# Side-chain changes in a minibinder against DNA polymerase III subunit chi

The starting design is a helical minibinder of 92 residues that lays its second and third helices against DNA polymerase III subunit chi from Alteromonadaceae.

Target sequence: MNAKFYIMSGSVSADSSELDEAACQIISRHYRNGEKVFVLANSQQHAERIDEILWRFDTAQFVPHSLSGENPQQASPVEIAWQPVNARRQTLINLASSAPNTATYYQQIIDFVPGDEAGKKQARDRYRLYRQMGIQLETLTYNDEFEDLS

Starting binder: SLPEQVEEKEKIFKEGVKELREIIDSIEDKEKKKELQETVDNLDDKFDDFMKNLLNNYRKGIHSKEKSEYLLKRRFTKFMEKLKQLRLVALQ

This is the structural model for those sequences.
């Protein structure tokens, strides 16, 4: 299992719409790769923003998704929540300020290093916690062109 | 009743899908046509899944009638907005 940190431009803060939109592009890529994705947001309001963006952001594509509690019997390919869950999935996309203790339930973790100083400090803390959990780490620079060839 | 509400909304959505497929069929750009066909097929399939699951959760008592009606309204609106968005892309 591994964690990948996307390093954002210095103008992209932890609570920005730019970060939310970057996250949605990455969510869509992992869904299209056939992965089951869990998105951990910082709050219910944050989760609801991600939900809204996913419906509209890619005008020629569609990403099936649900908010936590909408379908307790069946999980959507993309599930968005604001609290960790015990369900296992291939990919965690962590938009929360802290690393969840369930991080080891996933084969892959996607995380972000925002441009603001407080957000950078929180990202370093999450990086350290993943390392303490035995998760292999890598970093790369985010840009609008996805790593489609990876 | 919830089953009747679901049936009514399914009819509306399926008519929208039929109309959108006719527009997509007229697209000359083969790559654009294929992409939109796949997207519409996926959307149509997931709409069916959503409606089936909505009814199942209601019938099993997992969701109250009020919860089910809220979810139906909320998600049906999103499916219809997505159809409109895809229609605009298809006509460009």
């Amino acid at each position: 299992m591994n964690a990948k940190f996307y390093i954002m431009s210095g103008s992209v803060s932890a609570d920005s719409s730019e970060l939310d939109e970057a996250a949605c592009q990455i969510i869509s890529r992992h869904y299209r790769n056939g992965e089951k994705v869990f998105v951990l947001a910082n709050s219910q309001q944050h989760a609801e923003r991600i939900d809204e963006i996913l419906w509209r952001f890619d005008t020629a594509q569609f990403v099936p998704h649900s908010l936590s509690g909408e379908n307790p019997q069946q999980a959507s390919p993309v599930e968005i929540a604001w609290q960790p869950v015990n369900a296992r999935r291939q990919t965690l996309i962590n938009l929360a300020s802290s690393a969840p203790n369930t991080a080891t339930y996933y084969q892959q973790i996607i995380d972000f290093v925002p441009g603001d100083e407080a957000g950078k400090k929180q990202a370093r803390d999450r990086y350290r916690l993943y390392r303490q959990m035995g998760i292999q780490l890598e970093t790369l620079t985010y840009n609008d062109e996805f790593e489609d060839l990876s | 009743s919830l089953p009747e509400q679901v049936e009514e909304k399914e009819k509306i959505f399926k008519e929208g899908v039929k109309e959108l497929r006719e527009i997509i069929d007229s697209i000359e750009d083969k790559e654009k046509k294929k992409e939109l066909q796949e997207t519409v097929d996926n959307l149509d399939d997931k709409f069916d899944d959503f409606m089936k699951n909505l009814l199942n959760n209601y019938r099993k008592g997992i969701h109250s009638k009020e919860k089910s009606e809220y979810l139906l309204k909320r998600r049906f609106t999103k499916f219809m907005e997505k159809l409109k968005q895809l229609r605009l892309v298809a006509l460009q």

Binder helix 2 follows the target's loops, touching Ala60, Gln61, Phe62 and Pro64 and, farther along, Asn71 and Gln74. Helix 3 covers the target's Trp55 and forms salt bridges with its Asp51, Glu52 and Glu70.

All structures and binding effects described here are computed predictions, not measurements. Each trial changes the baseline, meaning the best design so far.

## Trial 1: Q85G

Q: Binder Gln85, in helix 3, rests against target Arg56 and Thr59 and hydrogen-bonds to the Arg56 backbone. Does Q85G retain, exceed or fall short of the baseline's binding?

A: It is predicted to fall far short, and no reliable pose emerges. Glycine removes the contacting side chain and probably loosens the helix too.

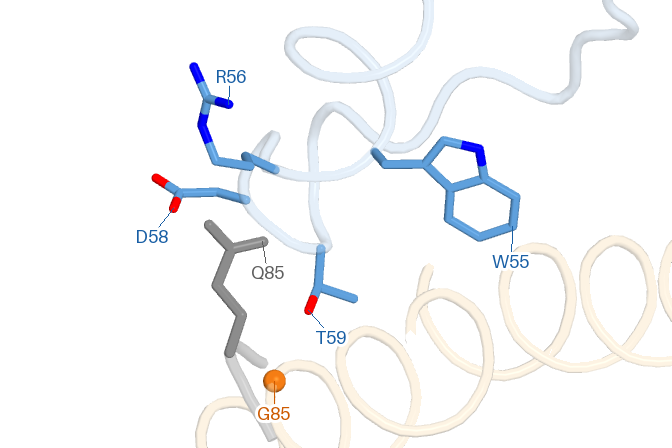
Q85G beside target Trp55, Arg56, Asp58 and Thr59, with the old side chain gray, the new residue orange and the target's residues blue. Only one of the repeated predictions is pictured each time, with dashes for its possible hydrogen bonds; the text goes by what most predictions agree on, which may be fewer bonds.

## Trial 2: H63N

Q: Binder His63 sits in a loop and only grazes target Gly69, Glu70 and Pro72. Does H63N gain or lose affinity?

A: It loses predicted affinity, so histidine stays. Asn63 makes no lasting contact with the target, which suggests that even the light touch of the larger ring is useful.

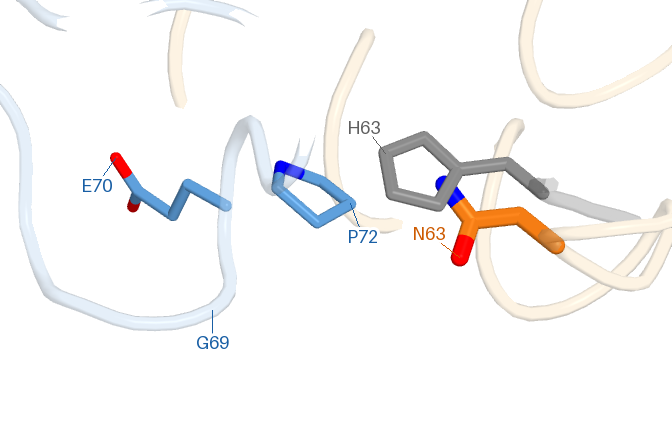
H63N near target Gly69, Glu70 and Pro72.

## Trial 3: K78I

Q: Binder Lys78, in helix 3, forms a salt bridge with target Glu52 and lies against Trp55. Where does K78I land relative to the baseline?

A: Far below it in predicted binding, with no dependable placement on the target. A branched, wholly nonpolar side chain probably suits this spot poorly because it offers Glu52 no polar partner.

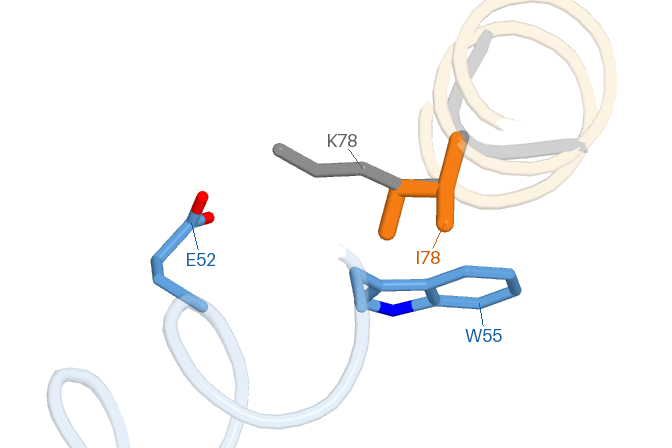
K78I laid onto the earlier design's pose, with target Glu52 and Trp55.

## Trial 4: N53L

Q: Binder Asn53, in helix 2, touches target Asn71 and hydrogen-bonds to Gln74. What is the expected outcome of N53L?

A: Binding is expected to be greatly diminished, and the pose becomes uncertain. Leucine is similar in size, but its side chain cannot hydrogen-bond, a likely drawback against this polar loop.

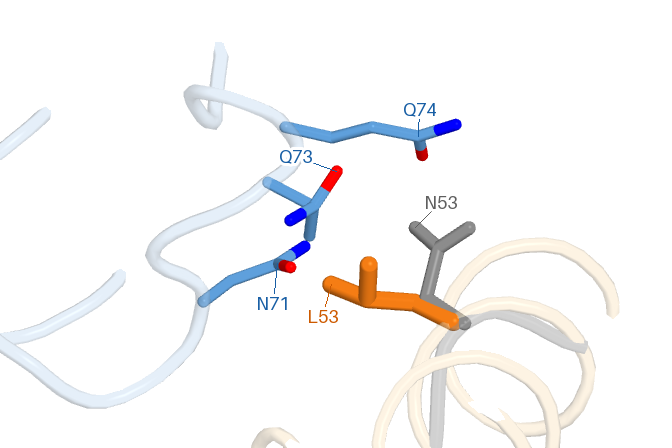
N53L laid onto the earlier design's pose, with target Asn71, Gln73 and Gln74.

## Trial 5: L43I

Q: Binder Leu43, in helix 2, presses against target Phe62. How should L43I affect complex formation?

A: It is predicted to leave complex formation about the same, and leucine stays. Ile43 also meets Phe62, so the ring seems to accept either hydrophobic shape.

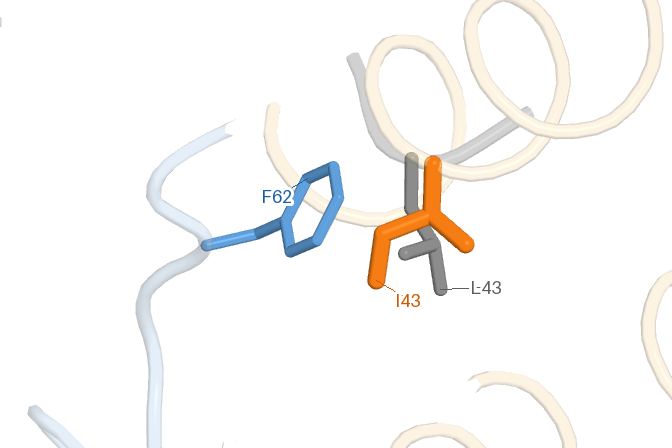
L43I beside target Phe62.

## Trial 6: N42T

Q: Binder Asn42, in helix 2, has only glancing contact with target Tyr31, Phe62 and Pro64. Does N42T retain, exceed or fall short of the baseline's binding?

A: It is predicted to exceed it, and N42T joins the baseline. Thr42 settles against Phe62, as does binder Thr39. Threonine's methyl group probably suits this aromatic surface better than a polar amide does.

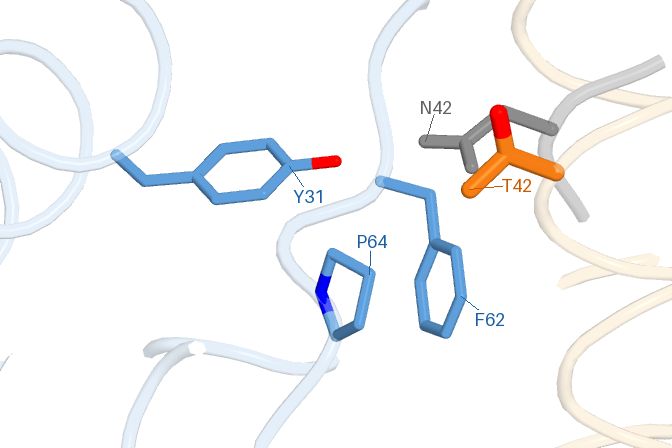
N42T with target Tyr31, Phe62 and Pro64.

## Trial 7: I24V

Q: Binder Ile24, in helix 1, has no consistent contact with the target. Does I24V gain or lose affinity?

A: Neither; predicted affinity is essentially unchanged, and the baseline stands. Valine also stays clear of the target, and the binder apparently tolerates the smaller side chain.

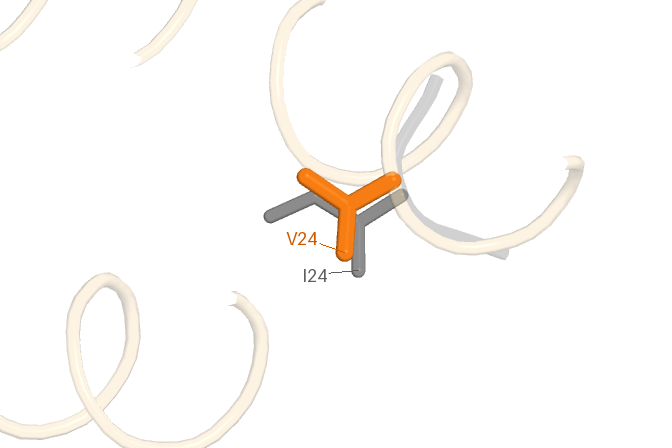
I24V, with no target residue close enough to draw.

## Trial 8: L36P

Q: Binder Leu36, in helix 2, leans on target Ala60. Where does L36P land relative to the baseline?

A: On par in the prediction, so leucine is kept. Pro36 has no regular target contact, and binder Thr39 loses its hydrogen bond to the Ala60 backbone. Proline also tends to disturb helices, and the contacts do not explain why it costs so little here.

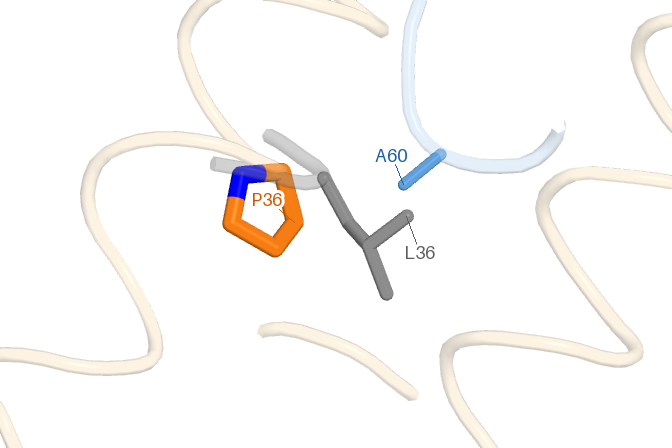
L36P near target Ala60.

## Trial 9: L43S

Q: Binder Leu43 still rests on target Phe62. What is the expected outcome of L43S?

A: Much weaker binding is expected, and the variant finds no convincing pose. Since isoleucine is tolerated and small, polar serine is not, this position appears to need hydrophobic bulk.

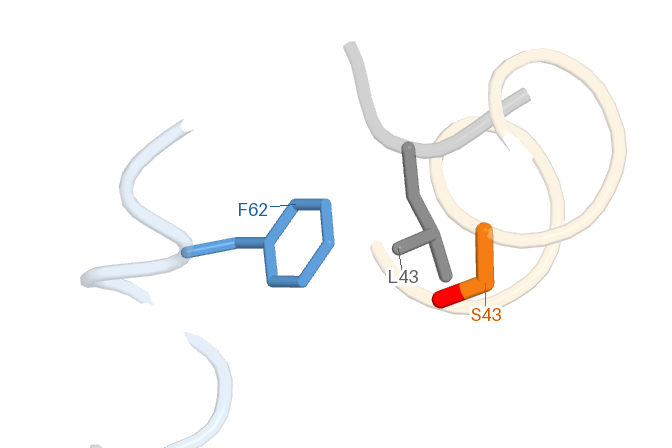
L43S beside target Phe62.

## Trial 10: K78N

Q: Binder Lys78 pairs with target Glu52 and lies along Trp55. How should K78N affect complex formation?

A: Complex formation is predicted to be favored, and K78N is carried forward. Asn78 hydrogen-bonds to Glu52 and Trp55 and stays against the Trp55 ring, while binder Arg75 loses touch with it. Given the isoleucine result, polarity seems to matter here more than positive charge.

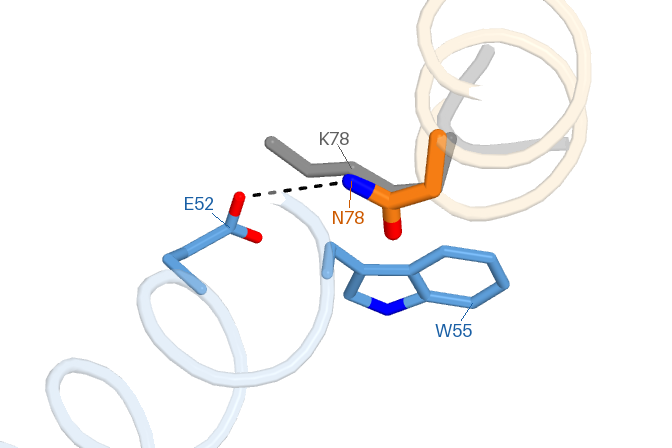
K78N with target Glu52 and Trp55.

## Trial 11: K46A

Q: Binder Lys46, in helix 2, lies across target Phe62 and Pro64. Does K46A retain, exceed or fall short of the baseline's binding?

A: Its computed binding exceeds the baseline's, so K46A is kept. Ala46 still touches Phe62, and binder Thr42 now reaches Pro64. Removing a long, charged side chain may let the helix fit this nonpolar patch more snugly.

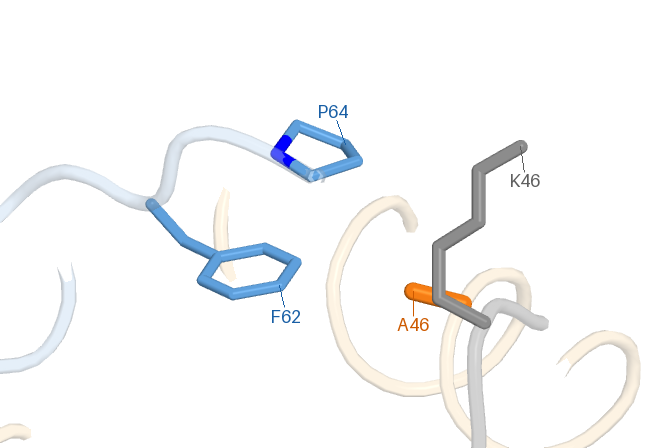
K46A with target Phe62 and Pro64.

## Trial 12: A46L

Q: Binder Ala46 now meets target Phe62. Does A46L gain or lose affinity?

A: It loses a great deal of predicted affinity, and alanine stays. Leu46 still touches Phe62, but binder Ile62 parts from target Gln73, and binder Leu71 from target Glu70. The added bulk may prop the binder away from that loop, which would fit alanine's advantage over lysine too.

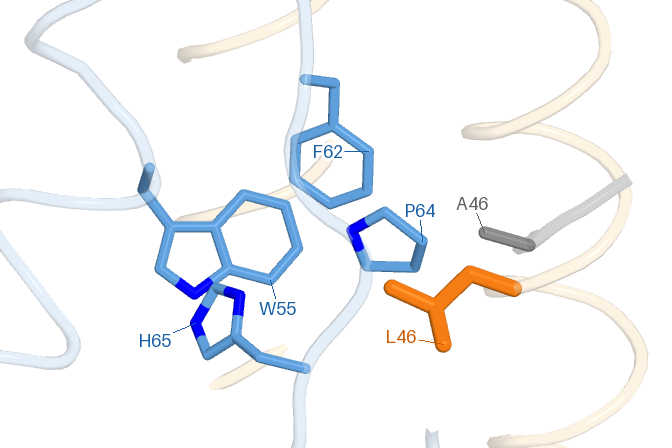
A46L among target Trp55, Phe62, Pro64 and His65.

## Trial 13: T42L

Q: Binder Thr42 sits against target Phe62 and Pro64. Where does T42L land relative to the baseline?

A: About level in modelled binding, so threonine remains. Leu42 keeps those contacts and adds target Tyr31, while binder Arg74 gains a salt bridge to target Glu48. Some nonpolar contact here seems to be enough, with no evident benefit from more.

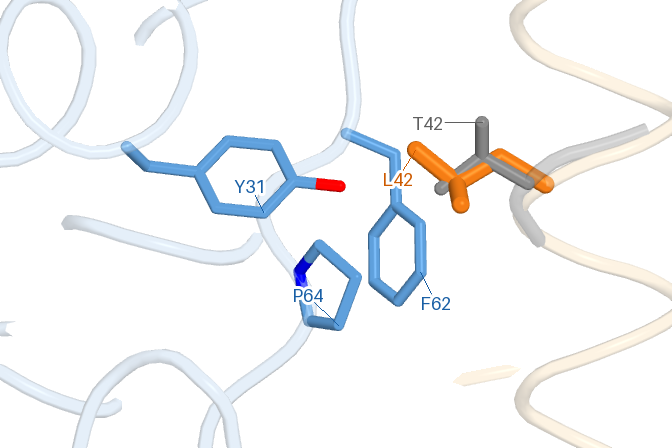
T42L with target Tyr31, Phe62 and Pro64.

## Trial 14: K82R

Q: Binder Lys82, in helix 3, hydrogen-bonds to the backbone of target Trp55, Asp58 and Gln61 and nestles against Trp55 and Phe62. What is the expected outcome of K82R?

A: Diminished binding is expected, so lysine stays. Arg82 keeps those hydrogen bonds and also reaches the backbone of target Phe57, but it rests on Thr59 instead of Trp55 and Phe62. Binder Thr39 and Thr42 lose Phe62, and binder Gln85 loses its bond to target Arg56. The broader guanidinium group probably disturbs the surrounding fit.

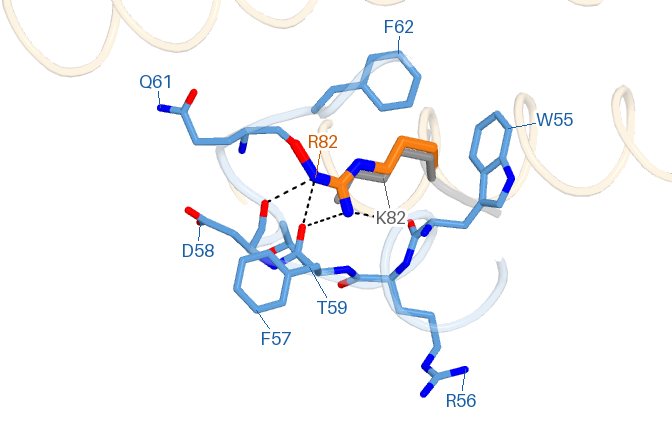
K82R with target Trp55, Arg56, Phe57, Asp58, Thr59, Gln61 and Phe62.

## Trial 15: N57H

Q: Binder Asn57, in helix 2, skims the target loop from Glu70 to Gln73. How should N57H affect complex formation?

A: It is predicted to make little difference and is not adopted. His57 lies against target Asn71 and Pro72, while binder Asn53 and Lys60 gain hydrogen bonds to target Asn71 and Gln73, respectively. The contacts do not explain the lack of a gain.

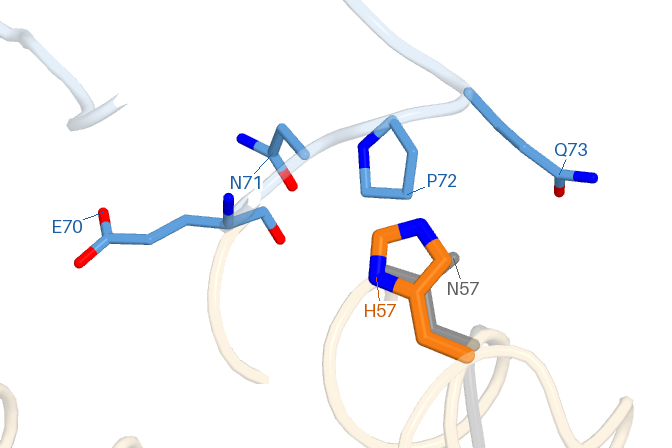
N57H near target Glu70, Asn71, Pro72 and Gln73.

## The best design and what the target wants

The best design carries N42T/K46A/K78N. It is predicted to bind far better than the start, and its interface is modelled with confidence.

Final binder: SLPEQVEEKEKIFKEGVKELREIIDSIEDKEKKKELQETVDTLDDAFDDFMKNLLNNYRKGIHSKEKSEYLLKRRFTNFMEKLKQLRLVALQ

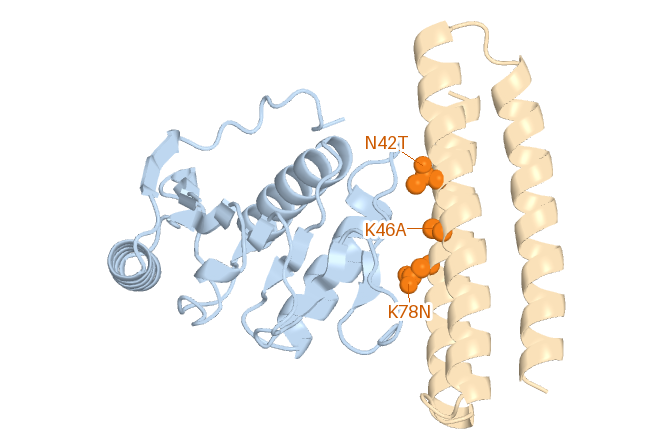
The final complex, with the target pale blue, the binder pale orange and the N42T/K46A/K78N side chains as orange spheres.

Around target Phe62 and Pro64, the predictions favor a close, largely nonpolar fit from binder helix 2: leucine or isoleucine at 43, threonine or leucine at 42, and a small alanine at 46.

Around target Trp55 and its acidic neighbors, they favor polar groups on binder helix 3. These are lysine at 82 and glutamine at 85 for bonding to the target's backbone, and asparagine at 78, although only its packing against Trp55 persists in the final model. Binder Arg74 and Arg75 supply salt bridges but are untested. Along the target loop from Gly69 to Gln74, the predictions favor keeping binder Asn53 and His63.

The binder changes they disfavor are serine at 43, bulk at 46, nonpolar replacements at 53 or 78, asparagine at 63, arginine at 82 and glycine at 85. Matching size and polarity to each patch appears to matter more than simply adding contacts.